The target is the protein Syd from Idiomarina loihiensis. The site is a largely helical surface bordered by strands and loops, with hydrophobic side chains among polar and charged ones.

Target sequence: MKTLEESIDALMTRYKENVPVRYTEYVEEWNSPIYGTVIDENTVEWTPCRQPEALNFDDLESALEMSFHQSIKTLFGRWYAGDLALDYQGHTISLLQTQSAEDGERLLENITGHILMKRRLKQPETVFIGLGSEDDGLLVTIDNQSGAVGLEWVGKEQHDVLSDSLAAWLDNCQPQVETDKNS

Starting nanobody sequence: EVQLVESGGGLVQAGGSLRLFCAASGFTVSANWMAWLRQAPGKRREWVALIHASGRTDYADSVKDRFTISRDNAKNTVSLQMNSLKPEDTAIYFCAAKTVYRWKKTEYDYWGQGTQVTVSS

The two are predicted to dock like this:
Amino acid sequence: MKTLEESIDALMTRYKENVPVRYTEYVEEWNSPIYGTVIDENTVEWTPCRQPEALNFDDLESALEMSFHQSIKTLFGRWYAGDLALDYQGHTISLLQTQSAEDGERLLENITGHILMKRRLKQPETVFIGLGSEDDGLLVTIDNQSGAVGLEWVGKEQHDVLSDSLAAWLDNCQPQVETDKNS
Amino acid sequence: EVQLVESGGGLVQAGGSLRLFCAASGFTVSANWMAWLRQAPGKRREWVALIHASGRTDYADSVKDRFTISRDNAKNTVSLQMNSLKPEDTAIYFCAAKTVYRWKKTEYDYWGQGTQVTVSS
């Protein structure tokens, strides 16, 4: 098991096995392929499913006059899923996913904003793939040139490199085990 | 800690202009969605203008061509230039922000306390 696709799929399998009932916010208008049982007006159960056509970065690459690192395109183009709550070396990470084609379009617009910010600040271009805290500003990002996974505060450069590759980093992430009686 | 603080409100005669400011701390304006909303007495809060993380702007039909949302990345502020003001524009104006990294059903994650704009006829 050596490809990024294999690492993503293995993580998704581990996630389903360790988090057997998964909840996300319900967006009725999306009619997302991941939705299962609707719990209430705000909450739905979900199950990951493969994207029938991978999220397309071509228009964005043309508009920004850049190429995105393949690991970014593979990550966001493989599954529809809710965000994954993960543990990495004792730290809580929310790994970002898209739930539908509509959610994918919103992601691409937000990536545009991030890239334009990095350019204005004359910082190396990165792309966010996760959140390292609940209230903020701490991002898990991929350096677009090298593919390195790192931590950065919004508006700052990567200050810690976590892995040279997304595949290796994902292989060291584990589903976060719930300890709350309401889970 | 995130704080949004509005300023620049006041009393102005119909046809006049006013510029509102929203200063953000603990939050990067240029990386996120920023909006202005308003609430007139006895009415529901309504959306006025939005600046996307990409820099694209959108406006409610009632203010289009009269109001301009902009941001100053160096000062970490968002502003709303309001021209050709009408008595109907009288409201408390709120600055609001939405983080862009994941979708949430909640429209906005952070809110200011508001600034009063009063347009006399």

Numbering runs sequentially along each chain, not by an antibody scheme. All structures and binding effects here come from computation, not experiment. Each variant is compared with the working design, the best so far.

## Y110H

The binder's Y110, in CDR3, hydrogen-bonds to the backbone of Syd's D135. Can histidine take its place?

Predicted binding is weaker, so Y110 stays. H110 makes no lasting contact with the target, perhaps because it is too short to reach that backbone.

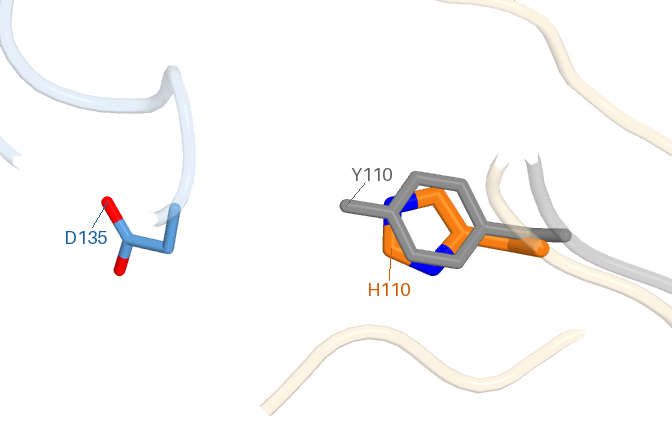
Y110H beside Syd's D135, with the old side chain gray, the new one orange and target residues blue. Throughout, dashed lines are the polar contacts of just the one model drawn; the text goes by what most predictions agree on, which may be fewer bonds.

## A31Y

In CDR1, A31 rests against Syd's M117. What does a large aromatic side chain do here?

It is predicted to be probably harmful, and is not kept. Y31 touches Syd's M117, V154 and G155, but the binder shifts and its Y101 loses contact with Syd's F128, which may offset the added packing.

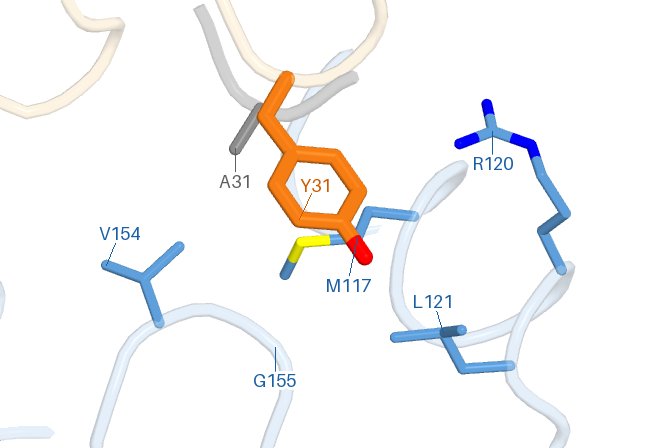
A31Y with Syd's M117, V154 and G155.

## A31M

How does flexible methionine fare where A31 meets Syd's M117?

Predicted binding is far weaker, and alanine remains. No reliable pose emerges to explain why. Size alone seems insufficient, since the larger tyrosine is less damaging.

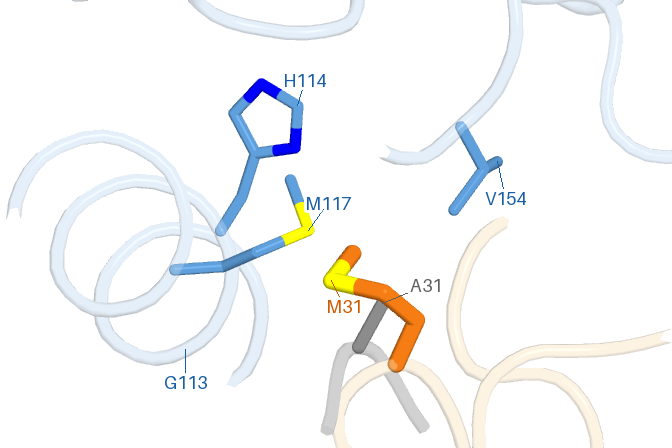
A31M with Syd's H114, M117 and V154.

## A31D

What if A31, against Syd's M117, becomes a negatively charged aspartate?

The substitution is predicted to stabilize the complex and joins the working design. In a shifted pose, D31 still touches M117 and forms a salt bridge with Syd's R120. That charge pairing, unavailable to tyrosine or methionine, likely explains the gain.

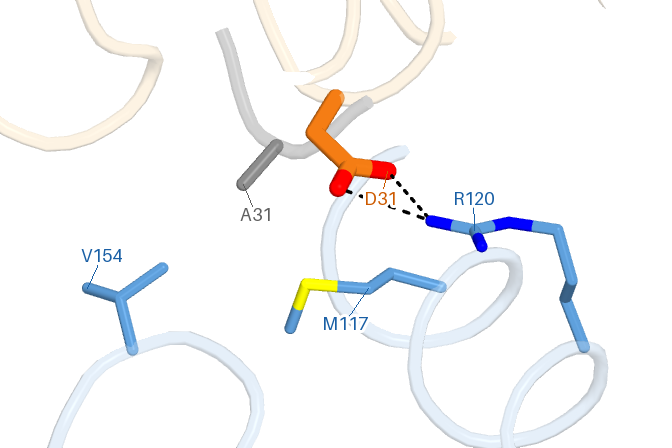
A31D with Syd's M117 and R120.

## V100F and R102F

In CDR3, V100 lies against Syd's N110 and makes a backbone hydrogen bond to it, while R102 touches Syd's L131. Does phenylalanine suit these positions?

The pair is predicted to destabilize the complex greatly and is dropped. No dependable pose results. Rigid rings may crowd the interface, though neither substitution can be blamed individually.

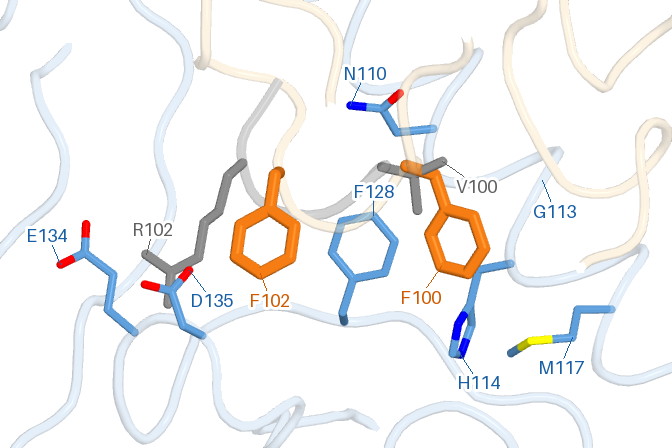
V100F and R102F with Syd's N110, H114 and F128.

## Y101G and K104H

CDR3's Y101 hydrogen-bonds to Syd's H114 and nestles among H114, F128, L139 and V154, while the binder's K104 only grazes Syd's E25. What follows when they become glycine and histidine?

Predicted binding is much weaker, and neither is kept. The new contacts are uncertain. Losing the ring from a hydrophobic patch is a plausible cause, but K104H may contribute.

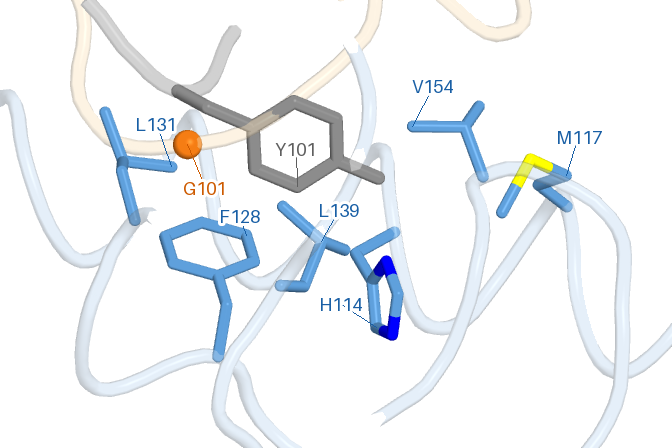
Y101G with Syd's H114, F128, L139 and V154.

## V100T and K104S

The binder's V100 contacts Syd's N110, and its K104 brushes Syd's E25. How do small hydroxyl-bearing side chains compare?

Together they are predicted to be very harmful, so the working design stands. The model finds no convincing pose. Threonine resembles valine in shape, so its polarity may be the difficulty, but shortening K104 could matter too.

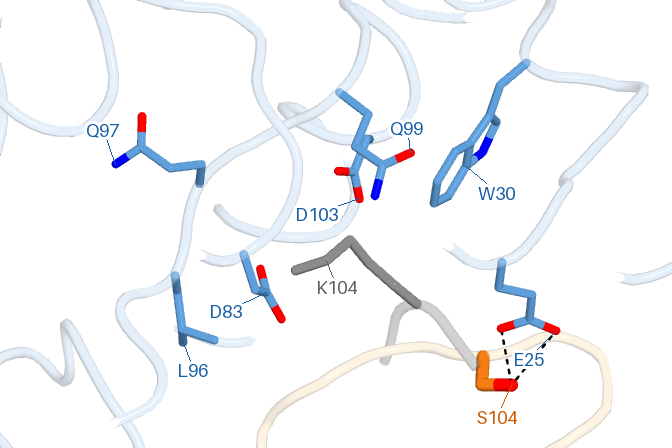
K104S with Syd's E25, D83 and D103.

## W33Y and V100I

W33 in CDR1 and V100 in CDR3 both touch and hydrogen-bond to Syd's N110. What comes of exchanging them for tyrosine and isoleucine?

Predicted binding is stronger, and both are carried forward. The N110 contacts persist, and I100 also reaches Syd's G113 and H114. Its extra carbon may fill space along the helix, although Y33's share cannot be separated.

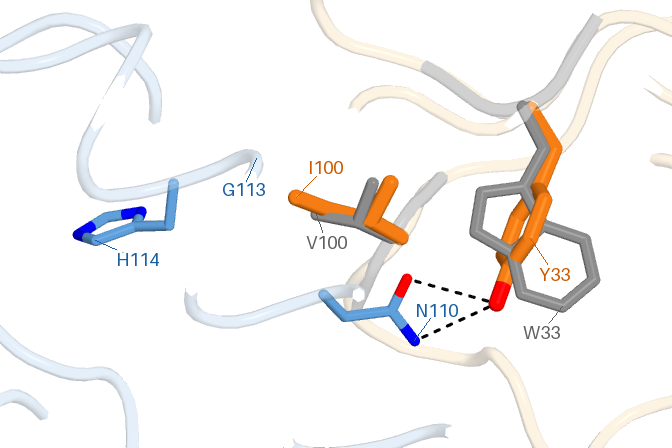
W33Y and V100I with Syd's N110, G113 and H114.

## R56K

R56, in CDR2, leans on Syd's E109 and forms a salt bridge with it. Does it matter which basic residue sits here?

Lysine is predicted to be harmless but about equal, so R56 stays. K56 keeps both the packing and the salt bridge, suggesting that either positive side chain serves.

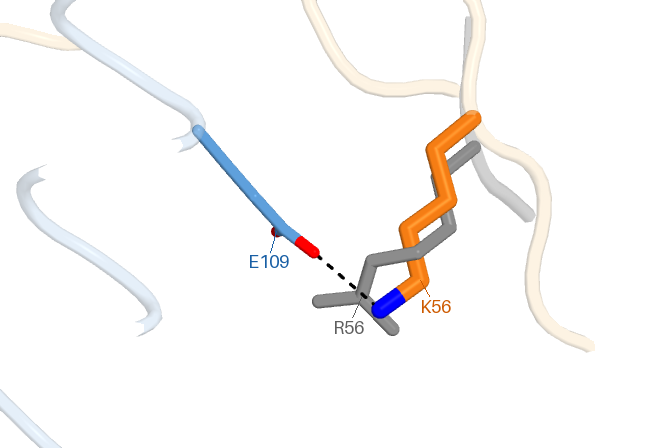
R56K with Syd's E109.

## I100D

The binder's I100 sits against Syd's N110, G113 and H114, with a backbone hydrogen bond to N110. What does aspartate do there?

It is predicted to destabilize the complex severely, and I100 is retained. No trustworthy pose is found. Burying a charge is probably costly here, consistent with the setback in the variant carrying polar threonine.

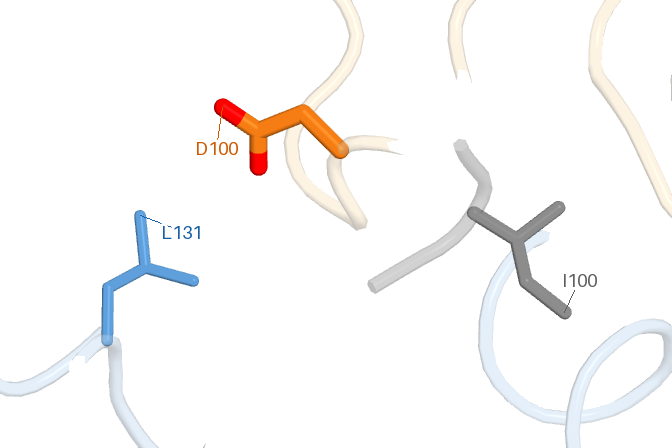
I100D with Syd's L131, the old binder laid onto the new pose.

## Y101S

The binder's Y101 hydrogen-bonds to Syd's H114 and covers the F128, L139 and V154 patch. Is serine, a hydroxyl without the ring, enough?

Predicted binding is far weaker, so tyrosine stays. Serine's contacts cannot be placed reliably. Taken with the glycine variant, this suggests that the ring's bulk and reach matter.

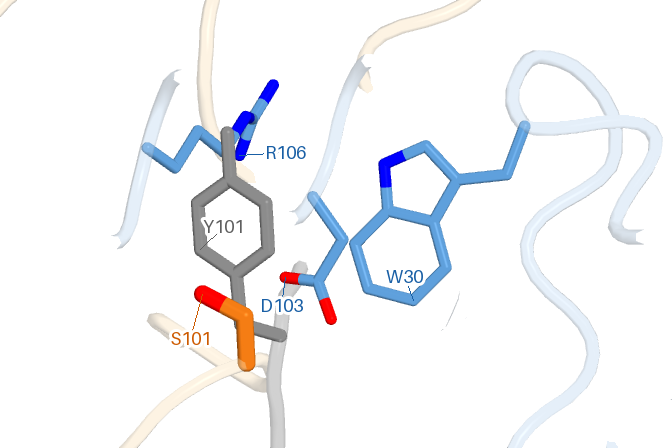
Y101S with Syd's W30, D103 and R106, the old binder laid onto the new pose.

## K104Q

In the current working design, K104 forms a salt bridge with Syd's D83, hydrogen-bonds to the Q97 backbone and lies along Q99 and D103. How does neutral glutamine compare?

Predicted binding is probably weaker, and the substitution is left out. Q104 keeps the backbone bond and packing and adds a hydrogen bond to D103, but loses the salt bridge. This acidic region seems to prefer a positive charge.

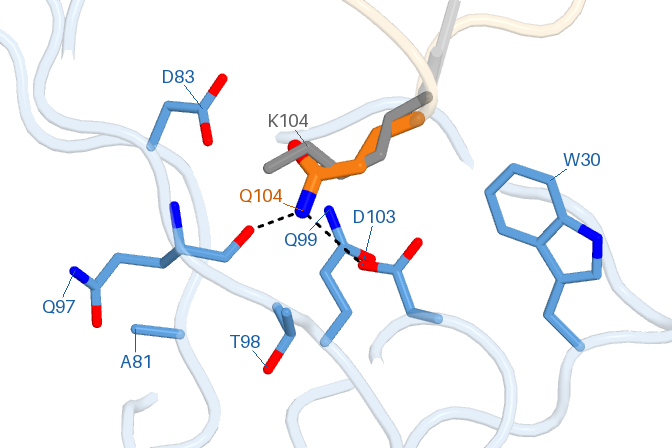
K104Q with Syd's D83, Q97, Q99 and D103.

## K104R

What if K104, among Syd's D83, Q97, Q99 and D103, becomes arginine?

The substitution is predicted to be helpful and enters the working design. R104 preserves lysine's contacts, adds a salt bridge to Syd's D103 and rests against its W30. The broad guanidinium group likely helps by engaging both aspartates at once.

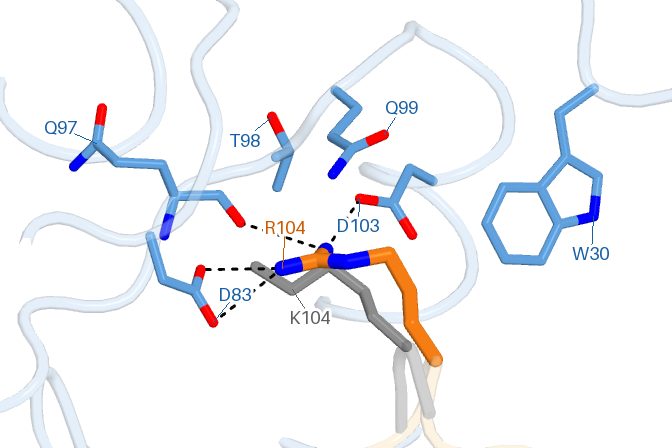
K104R with Syd's W30, D83 and D103.

## Y33K and R104D

The binder's Y33 touches and hydrogen-bonds to Syd's N110, while its R104 pairs with Syd's D83 and D103. What happens with lysine at 33 and aspartate at 104?

The combination is predicted to be very harmful and is discarded. K33 has no stable partner, and D104 loses the salt bridges and sits near Syd's negatively charged E25. Repulsion and lost contacts probably contribute, though each substitution's share is unknown.

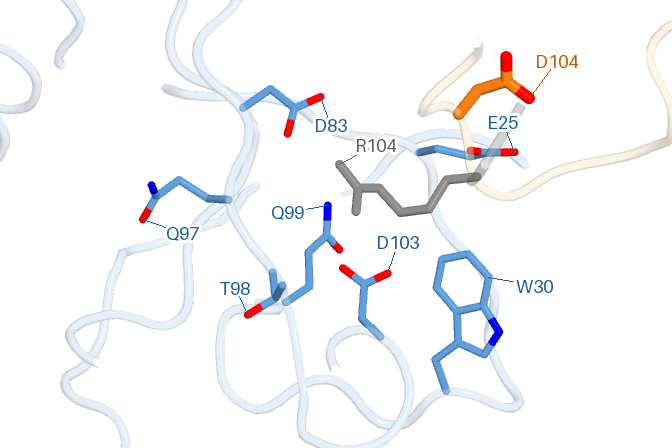
R104D with Syd's E25, D83 and D103.

## What Syd wants from a binder

The best design carries A31D, W33Y, V100I and K104R, and its predicted binding is far stronger than that of the starting nanobody.

Final sequence: EVQLVESGGGLVQAGGSLRLFCAASGFTVSDNYMAWLRQAPGKRREWVALIHASGRTDYADSVKDRFTISRDNAKNTVSLQMNSLKPEDTAIYFCAAKTIYRWRKTEYDYWGQGTQVTVSS

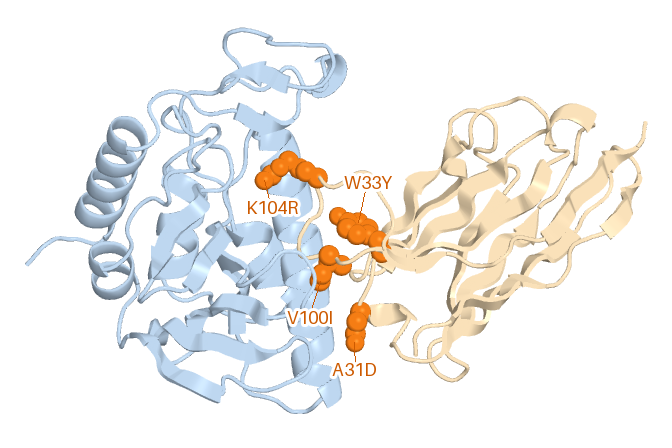
The final complex, with Syd pale blue, the binder pale orange and side chains that differ from the start as orange spheres.

The predictions favor an interface centered on CDR3. Position 100 suits a medium aliphatic side chain, such as isoleucine, against Syd's N110 and H114. Position 101 suits tyrosine on the F128, L139 and V154 patch, and position 104 a positive charge, preferably arginine, facing Syd's D83 and D103.

Around that center, they favor aspartate at binder position 31 opposite Syd's R120, a hydrogen-bonding aromatic at 33 beside Syd's N110, and tyrosine over histidine at binder position 110. Either arginine or lysine serves at 56, opposite Syd's E109.

They argue against methionine and probably tyrosine at 31, aspartate at 100, small side chains at 101, and probably any loss of positive charge at 104. Phenylalanine at 100 or 102, threonine at 100 and lysine at 33 also warrant caution, though each appears only alongside another substitution.